Designing a minibinder against a YokE-like PH domain

Arginine is the signature residue of this site, recurring across the surface of the target, a YokE-like PH domain-containing protein from Micrococcales.

Target sequence: MAAAASRTRSTAEYDAFGPWVDPVRSPEDVPRLYQDYPLDLAGSRLVLKVPRDIARRDATPDMDLYDHLLVLGTDRFVALSRREGARYDVRDVPYDRVAAVRTSVDLLDGRLAVHALAGAPVRVRYSGSSADVIEELVDLLRLLAWPVGASGATGAPGASGGVDPGPGLGKLSRRALGDREIGLLAAYREVADREPGLRTLAAHPRRTVPPARCALRRVAHVLRPMTVQGAVVCSDGRELQVFGRASWLVRGRTPVHSDSRLVLPLDRLTAVTTRRHPRYPGVAVVTLRAGDTALDLPVPAGSDAERVLTGLTGARLDA

Starting binder sequence: MKEYSLEEIKEELEKMGVSPEKIEIVLKKARLSEYYYDLTQQLIWDYKHDGKIDKKLLDYIVNQ

Predicted starting complex, target first:
């Protein structure tokens, strides 16, 4: 009786459970599900546990309460992901095989994607209340995956690594983005203030785009118009950074308040192509390629963003 | 709008009568690309609304 009651009472994992992404600093912090994984905690730069998206009142001590364990290890990024039956998948990406990192936050819906030169991206959902911790992970991952000086010190010009970002637009102003993109400007400025070599290459405000002629889609457009979202395209000559919204295309007139950040090393980029959106002729879809990774970015057709991005491969486009 | 998981996308495309060959291509692209994932969502949503597959969109997803 007492032993059975003791087994159904709290555990350390259950007592600590909440909506937050938390660091793992000692073996006692490792969620029960992941304890058989050979974690080198002492050799790791950062270890985070991502809670399951359930309310505290729905959690019990016998549950596996953590959807992920994220590890910035000695030579690779590792993500463990909860599966049914007290099992988990392991994905790892050696740092020199990381192609890009993207984060987005839409209210409490946080999303992290770590793209690899080979295979599918690692995708993690988290509460947007933990955005600061995830940004710390992203900034550490950037330092480990494409460290300053390694490319420049050893860099023979590669097709992608020799991209000249051009003179840039200088400091980005409200005039360039308009009043409806103040949040986008703020997100850009926060990074630009701490990364002084970052230059704006292109920016555009949100804009409504009509569909190609089709009666059904034109009725939907009148009711809830399609809008290509604003973006800021930046570079410091090493990395490309794109600031945008959680989605690049959103139906409706109301401005969105989500944000996103894409970061990738220019010297791992192998090709950039562009094509017309199949439904919206005012939208170009620019594809950034790095190995198996293809990042599709809808931008206004004929925009500075389209022109600048297609110029990133180190080969000039013929006029 | 309702968002379908990759498992649900497979099920919905099967119900729509899309060939297994095309389903595999669509799932591969949706797994790798948010853009194709969103286009596939739109394809399914359109079908559920009017009972017809947008063949141009499906061909675009499969061939581009």
């Amino acid at each position: 009786m007492a032993a059975a009651a003791s087994r159904t009472r709290s555990t350390a994992e259950y007592d600590a459970f909440g909506p937050w992404v938390d660091p793992v600093r000692s073996p006692e912090d490792v969620p029960r599900l992941y304890q058989d994984y050979p974690l080198d905690l002492a050799g790791s730069r950062l270890v985070l546990k991502v809670p399951r998206d359930i309310a505290r009142r729905d959690a019990t001590p016998d549950m596996d309460l953590y959807d992920h364990l994220l590890v910035l290890g000695t030579d690779r990024f590792v993500a463990l992901s909860r599966r049914e039956g007290a099992r988990y998948d392991v994905r790892d990406v050696p740092y020199d095989r990381v192609a890009a990192v993207r984060t987005s936050v839409d209210l409490l819906d946080g999303r992290l994607a770590v793209h690899a030169l080979a295979g599918a991206p690692v995708r993690v959902r988290y509460s947007g209340s933990s955005a600061d911790v995830i940004e710390e992970l992203v900034d550490l991952l950037r330092l480990l995956a494409w460290p300053v000086g390694a490319s420049g010190a050893t860099g023979a010009p590669g097709a992608s690594g020799g991209v000249d970002p051009g003179p840039g637009l200088g400091k980005l102003s409200r005039r360039a983005l308009g009043d409806r993109e103040i949040g986008l400007l703020a997100a850009y400025r926060e990074v630009a203030d701490r990364e002084p070599g970052l230059r704006t290459l292109a920016a555009h405000p949100r804009r409504t785009v009509p569909p190609a002629r089709c009666a059904l889609r034109r009725v939907a457009h009148v009711l809830r118009p399609m809008t290509v979202q604003g973006a800021v395209v930046c570079s410091d000559g090493r990395e490309l950074q794109v600031f945008g919204r959680a989605s690049w295309l959103v139906r409706g007139r109301t401005p969105v308040h989500s944000d996103s950040r894409l970061v990738l090393p220019l010297d791992r980029l192998t090709a950039v192509t562009t094509r017309r959106h199949p439904r919206y002729p005012g939208v170009a879809v620019v594809t950034l390629r790095a190995g198996d990774t293809a990042l599709d970015l809808p931008v206004p057709a004929g925009s500075d963003a389209e022109r600048v991005l297609t110029g990133l491969t180190g080969a000039r486009l013929d006029a | 709008m309702k968002e379908y998981s990759l498992e649900e996308i497979k099920e919905e495309l099967e119900k729509m009568g899309v060939s297994p060959e095309k389903i595999e291509i669509v799932l591969k692209k949706a797994r790798l690309s948010e853009y194709y994932y969103d286009l596939t969502q739109q394809l399914i949503w359109d079908y559920k609304h009017d009972g017809k597959i947008d063949k141009k969109l499906l061909d675009y997803i499969v061939n581009q």

The binder has 64 residues, and every residue named below with a number above 100 is the target's. All structures and effects on binding come from computation, not experiment. Each variant is built on the best design so far, the parent sequence, and compared with it.

The first variant changes Glu34 to Gln, Leu57 to Tyr and Tyr60 to Phe. Glu34, in helix 3, forms a salt bridge with Arg102. In helix 4, Leu57 grazes Pro278 and Arg279, while Tyr60 hydrogen-bonds to Arg275 and rests on Pro278. Would you keep this variant or drop it?

Result: Drop it; predicted binding suffers badly, and no reliable bound arrangement emerges. Losing the acid or the hydroxyl could be responsible, as could crowding at position 57.

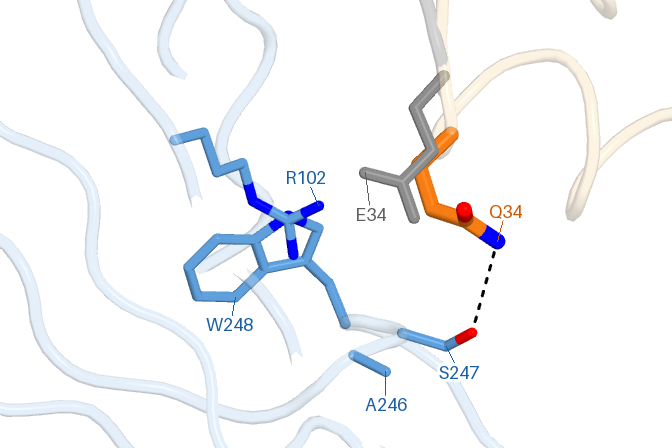
Glu34 to Gln, with the old side chain gray, the new one orange, and target residues including Arg102 and Trp248 blue. The close-ups each come from a single predicted structure, whose polar contacts are dashed; only those that persist from model to model count as bonds in the text.

Leu32, in helix 2, lies against Ala120, and Gln42, in helix 3, hydrogen-bonds to Arg279. Does changing Leu32 to Met and Gln42 to Glu help or harm binding?

Result: It helps predicted binding, and both edits are carried forward. Met32 touches Pro121 as well as Ala120, Glu42 forms salt bridges with Arg251 and Arg279, and Arg31 gains a backbone hydrogen bond with Arg123. Broader packing and charge pairing may both contribute.

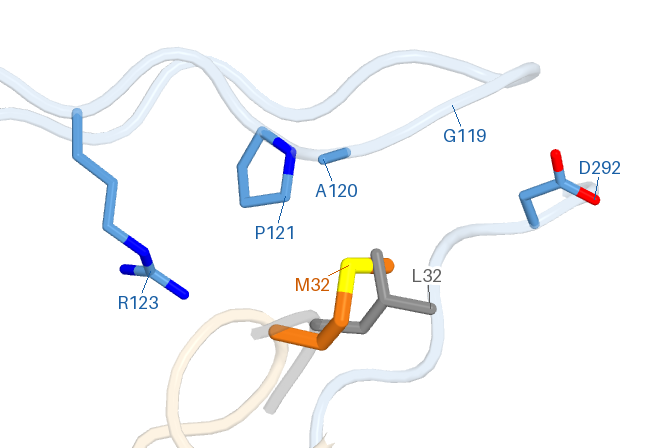
Leu32 to Met, with target Gly119, Ala120 and Pro121.

Next come Glu34 to Asp, His49 to Arg and Lys56 to Glu. Glu34 pairs with Arg102, while His49 in helix 3 and Lys56 in helix 4 have no lasting target contact. What is your call: keep, cut or indifferent?

Result: Keep; computed binding improves, and all three edits join the parent sequence. Asp34 bridges Arg102 and Arg123, suggesting that the shorter acid fits well, though its effect is not isolated. Arg49 and Glu56 find no steady partner. Glu3 gains a salt bridge with Arg125 but approaches the like-charged Asp109.

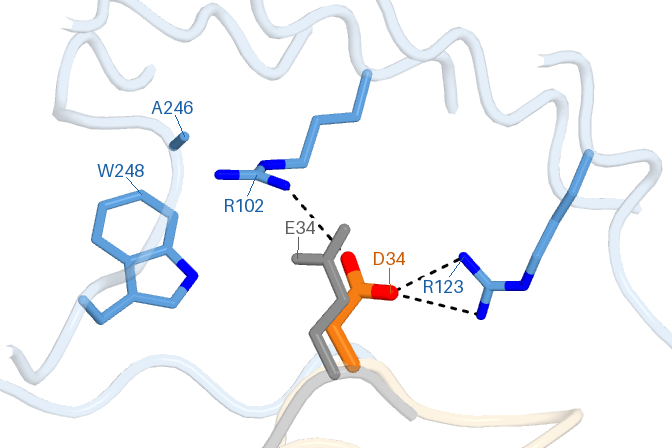
Glu34 to Asp, with target Arg102 and Arg123.

Met1, at the binder's N-terminus, only brushes Arg224. Does a variant changing Met1 to Tyr bind better or worse than the parent sequence?

Result: Better, by prediction, so Tyr1 stays. It makes no steady target contact, so its own interactions do not explain the gain. Elsewhere, Asp46 and Arg49 engage His221, while Glu3 leaves Asp109 and loses its salt bridges with Arg111 and Arg125.

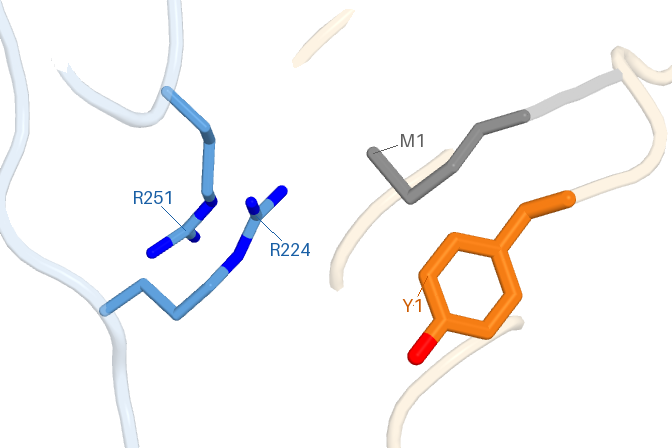
Met1 to Tyr, with target Arg224 and Arg251.

Asp54, in the loop before helix 4, forms salt bridges with Arg218 and Arg279, and Tyr60 still holds Arg275 and Pro278. Does changing Asp54 to Gln and Tyr60 to Ile damage binding?

Result: It does; modelled binding falls sharply. Gln54 merely skims Arg279, and Ile60 keeps Pro278 but not the hydrogen bond. Asp34 loses Arg123, although Asp38 gains Arg251. Both edits remove partners for target arginines, which probably accounts for the decline.

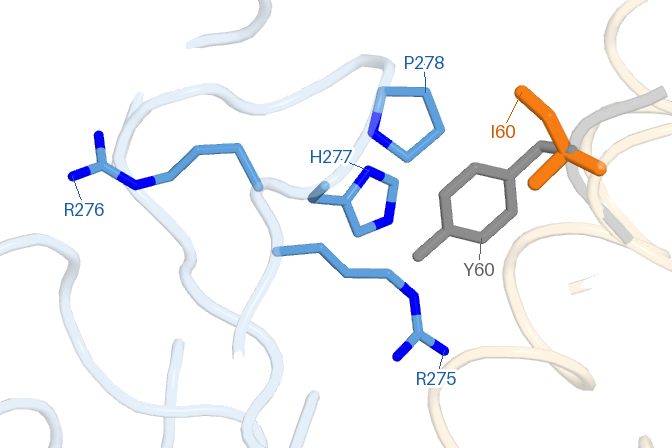
Tyr60 to Ile, with target Arg275 and Pro278.

Glu42 pairs with Arg251 in the parent sequence. Would you keep or drop a variant changing Glu42 to Arg?

Result: Drop it; predicted binding is far worse, and the binder cannot be placed with confidence. Neutral glutamine is tolerated here in the starting design, so the likely problem goes beyond a lost salt bridge to repulsion from Arg251 and Arg279.

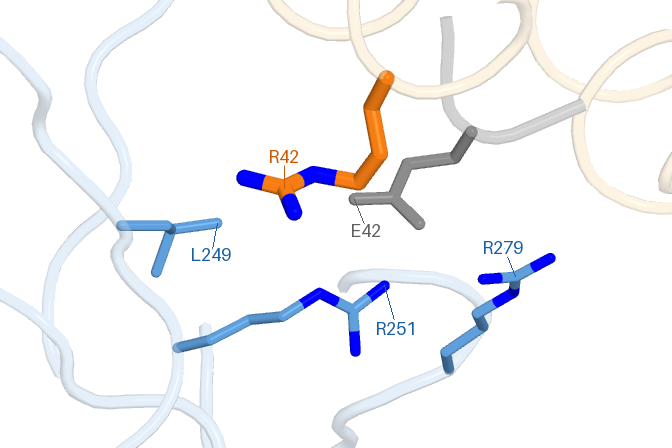
Glu42 to Arg, with target Leu249, Arg251 and Arg279.

One helical turn beyond Glu42 and its bridge to Arg251, Asp46 hydrogen-bonds to His221 and pairs with Arg279. Does changing Glu42 to Gln and Asp46 to Asn help or harm?

Result: It greatly harms computed binding, leaving no dependable model of the complex. The amides preserve size but remove charge, suggesting that this face of helix 3 needs to be acidic. Neither edit can be blamed alone.

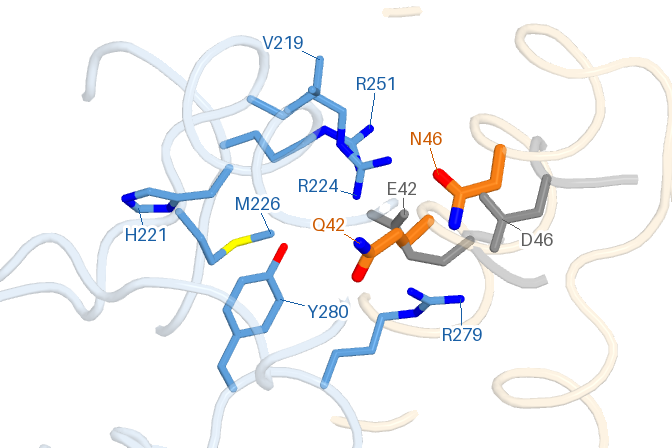
Asp46 to Asn and Glu42 to Gln, with target His221, Arg251 and Arg279.

Also in helix 3, consider Leu39 to Ile, Lys48 to Glu and Asp50 to Asn. Leu39 lightly touches His277 and Pro278, Lys48 has no steady target partner, and Asp50 hydrogen-bonds to His221 and the Ala220 backbone. Keep, cut or indifferent?

Result: Cut; predicted binding worsens. Ile39 settles against Pro278, but Glu48 and Asn50 make no lasting contact, and Asp46 and Arg49 release His221. Losing hold of that target loop plausibly outweighs the added packing.

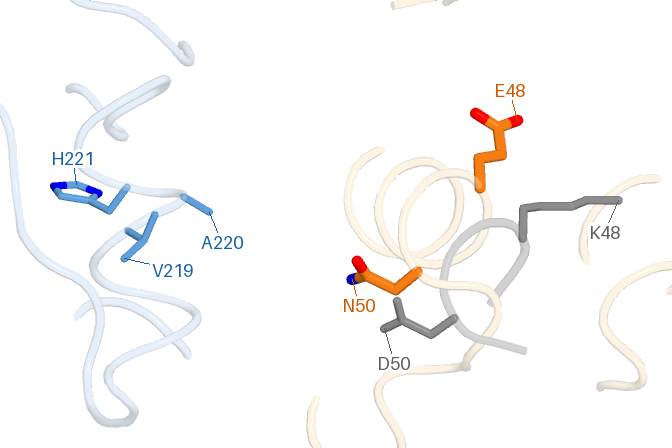
Asp50 to Asn and Lys48 to Glu, with target Val219, Ala220 and His221.

Met32 lies against Gly119, Ala120 and Asp292. In helix 3, Tyr35 nestles among His277, Val285 and Asp296, and Arg49 hydrogen-bonds to His221. Is binding better or worse after changing Met32 to Leu, Tyr35 to Met and Arg49 to Trp?

Result: Far worse in the model, and the binder shifts position. Leu32 makes a backbone hydrogen bond with Arg123, Met35 loses His277, and Trp49 has no stable contact. Despite new salt bridges elsewhere, Asp34 loses Arg123 and Asp46 loses His221. The original side chains may help seat the binder, but their roles cannot be separated.

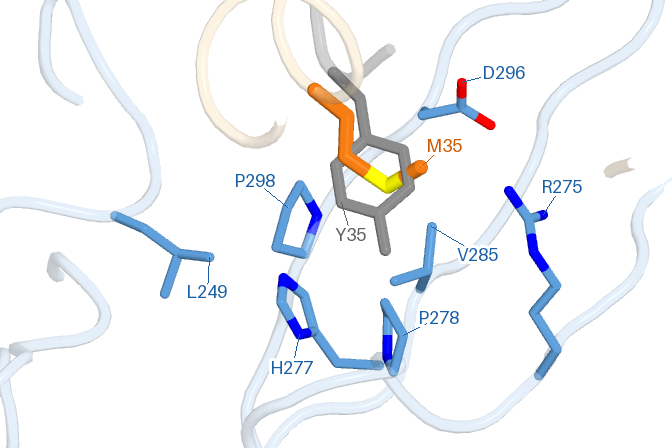
Tyr35 to Met, with target His277, Val285 and Asp296.

Ser33, in the loop joining helices 2 and 3, hydrogen-bonds to Asp296. Does changing Ser33 to Leu damage binding?

Result: It does; expected binding drops steeply, with no trustworthy bound position. Leucine has no hydroxyl to offer Asp296 and may be too bulky for this short turn.

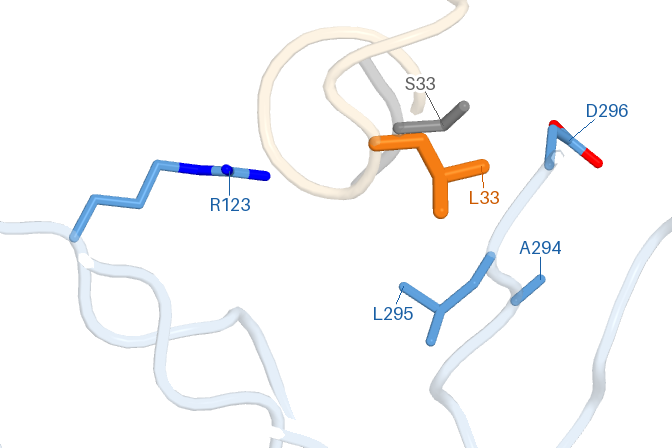
Ser33 to Leu, with target Arg123, Ala294 and Asp296.

Gln64, the binder's last residue, makes only glancing contact with Arg275. Would you keep or drop the edit of Gln64 to Lys?

Result: Either way; predicted binding hardly shifts, and the parent sequence stands. Lys64 also just grazes Arg275, probably too loosely for the added charge to matter.

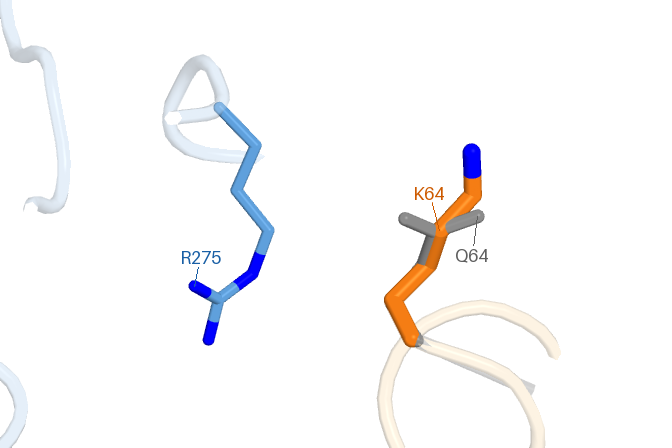
Gln64 to Lys, with target Arg275.

Now take Tyr35 to Phe, Arg49 to Ala and Gln64 to Asp. Tyr35 contacts His277, Val285 and Asp296, Arg49 holds His221, and Gln64 brushes Arg275. Do these edits help or harm?

Result: They harm modelled binding severely. Phe35 keeps the same packing partners and Asp64 gains a salt bridge with Arg275, but Ala49 and Asp46 lose His221, and Asp50 loses its bond to the Ala220 backbone. A looser grip on that loop is a plausible cause, though the missing tyrosine hydroxyl may also matter.

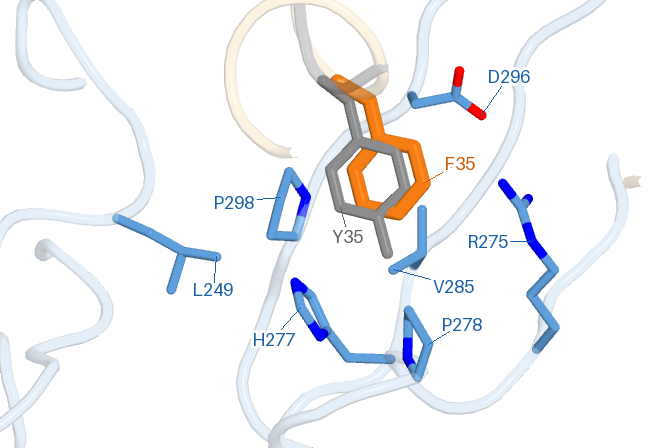
Tyr35 to Phe, with target His277, Val285 and Asp296.

Asp50 holds Ala220 and His221, while Tyr60 contacts Arg275 and Pro278. Does a variant changing Asp50 to Asn and Tyr60 to Trp bind better or worse?

Result: Much worse, by prediction. Trp60 rests on Arg275 and Pro278 without the hydrogen bond. Asn50 again disengages, and Asp46 and Arg49 lose His221. This repetition suggests that Asp50 secures the loop, although neither variant isolates it.

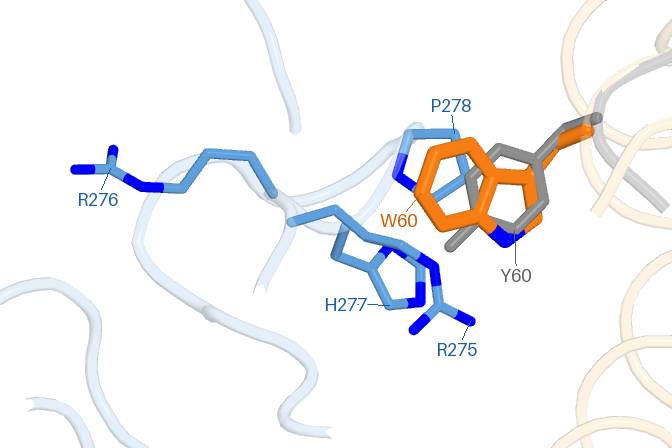
Tyr60 to Trp, with target Arg275 and Pro278.

Glu56, in helix 4, now lies against Arg218. What is your call on Glu56 to Tyr: keep, cut or indifferent?

Result: Cut; computed binding worsens. Tyr56 contacts Pro278 instead, and Asp46 and Arg49 lose His221, even as Glu42 gains Arg279. An acid beside Arg218 may help keep the binder aligned with the neighbouring loop.

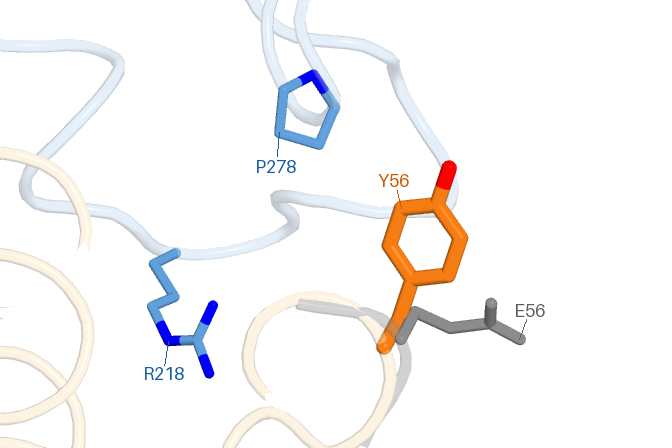
Glu56 to Tyr, with target Arg218 and Pro278.

The best design is the fourth variant, which accumulates Met1 to Tyr, Leu32 to Met, Glu34 to Asp, Gln42 to Glu, His49 to Arg and Lys56 to Glu. Its predicted binding is far better than the starting design's, and its interface is modelled with confidence.

Final binder sequence: YKEYSLEEIKEELEKMGVSPEKIEIVLKKARMSDYYYDLTQELIWDYKRDGKIDKELLDYIVNQ

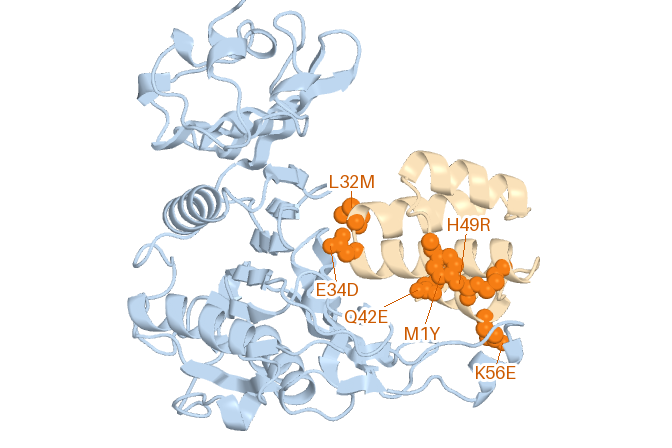
The whole final complex, with the target pale blue, the binder pale orange and side chains that differ from the start as orange spheres.

The predictions favor a binder that meets this target's arginines with acids: Asp34 for Arg102 and Arg123, Glu42 for Arg251, Asp46 and Asp54 for Arg279, and Asp54 and Glu56 beside Arg218. They also favor a polar grip on His221 from Asp46, Arg49 and Asp50, which loosens in several poorer variants.

Around these, the models prefer a small hydrogen-bond donor, serine, at position 33. With less certainty, because the edits come in groups, they favor flexible packing from Met32 and tyrosines at 35 and 60, the latter reaching both Arg275 and Pro278. Tyr1 is preferred for unclear reasons, and position 64 tolerates lysine. The predictions argue against positive charge at 42, leucine at 33, tyrosine at 56, neutralizing the interface acids, and trading the hold on His221 for contacts elsewhere.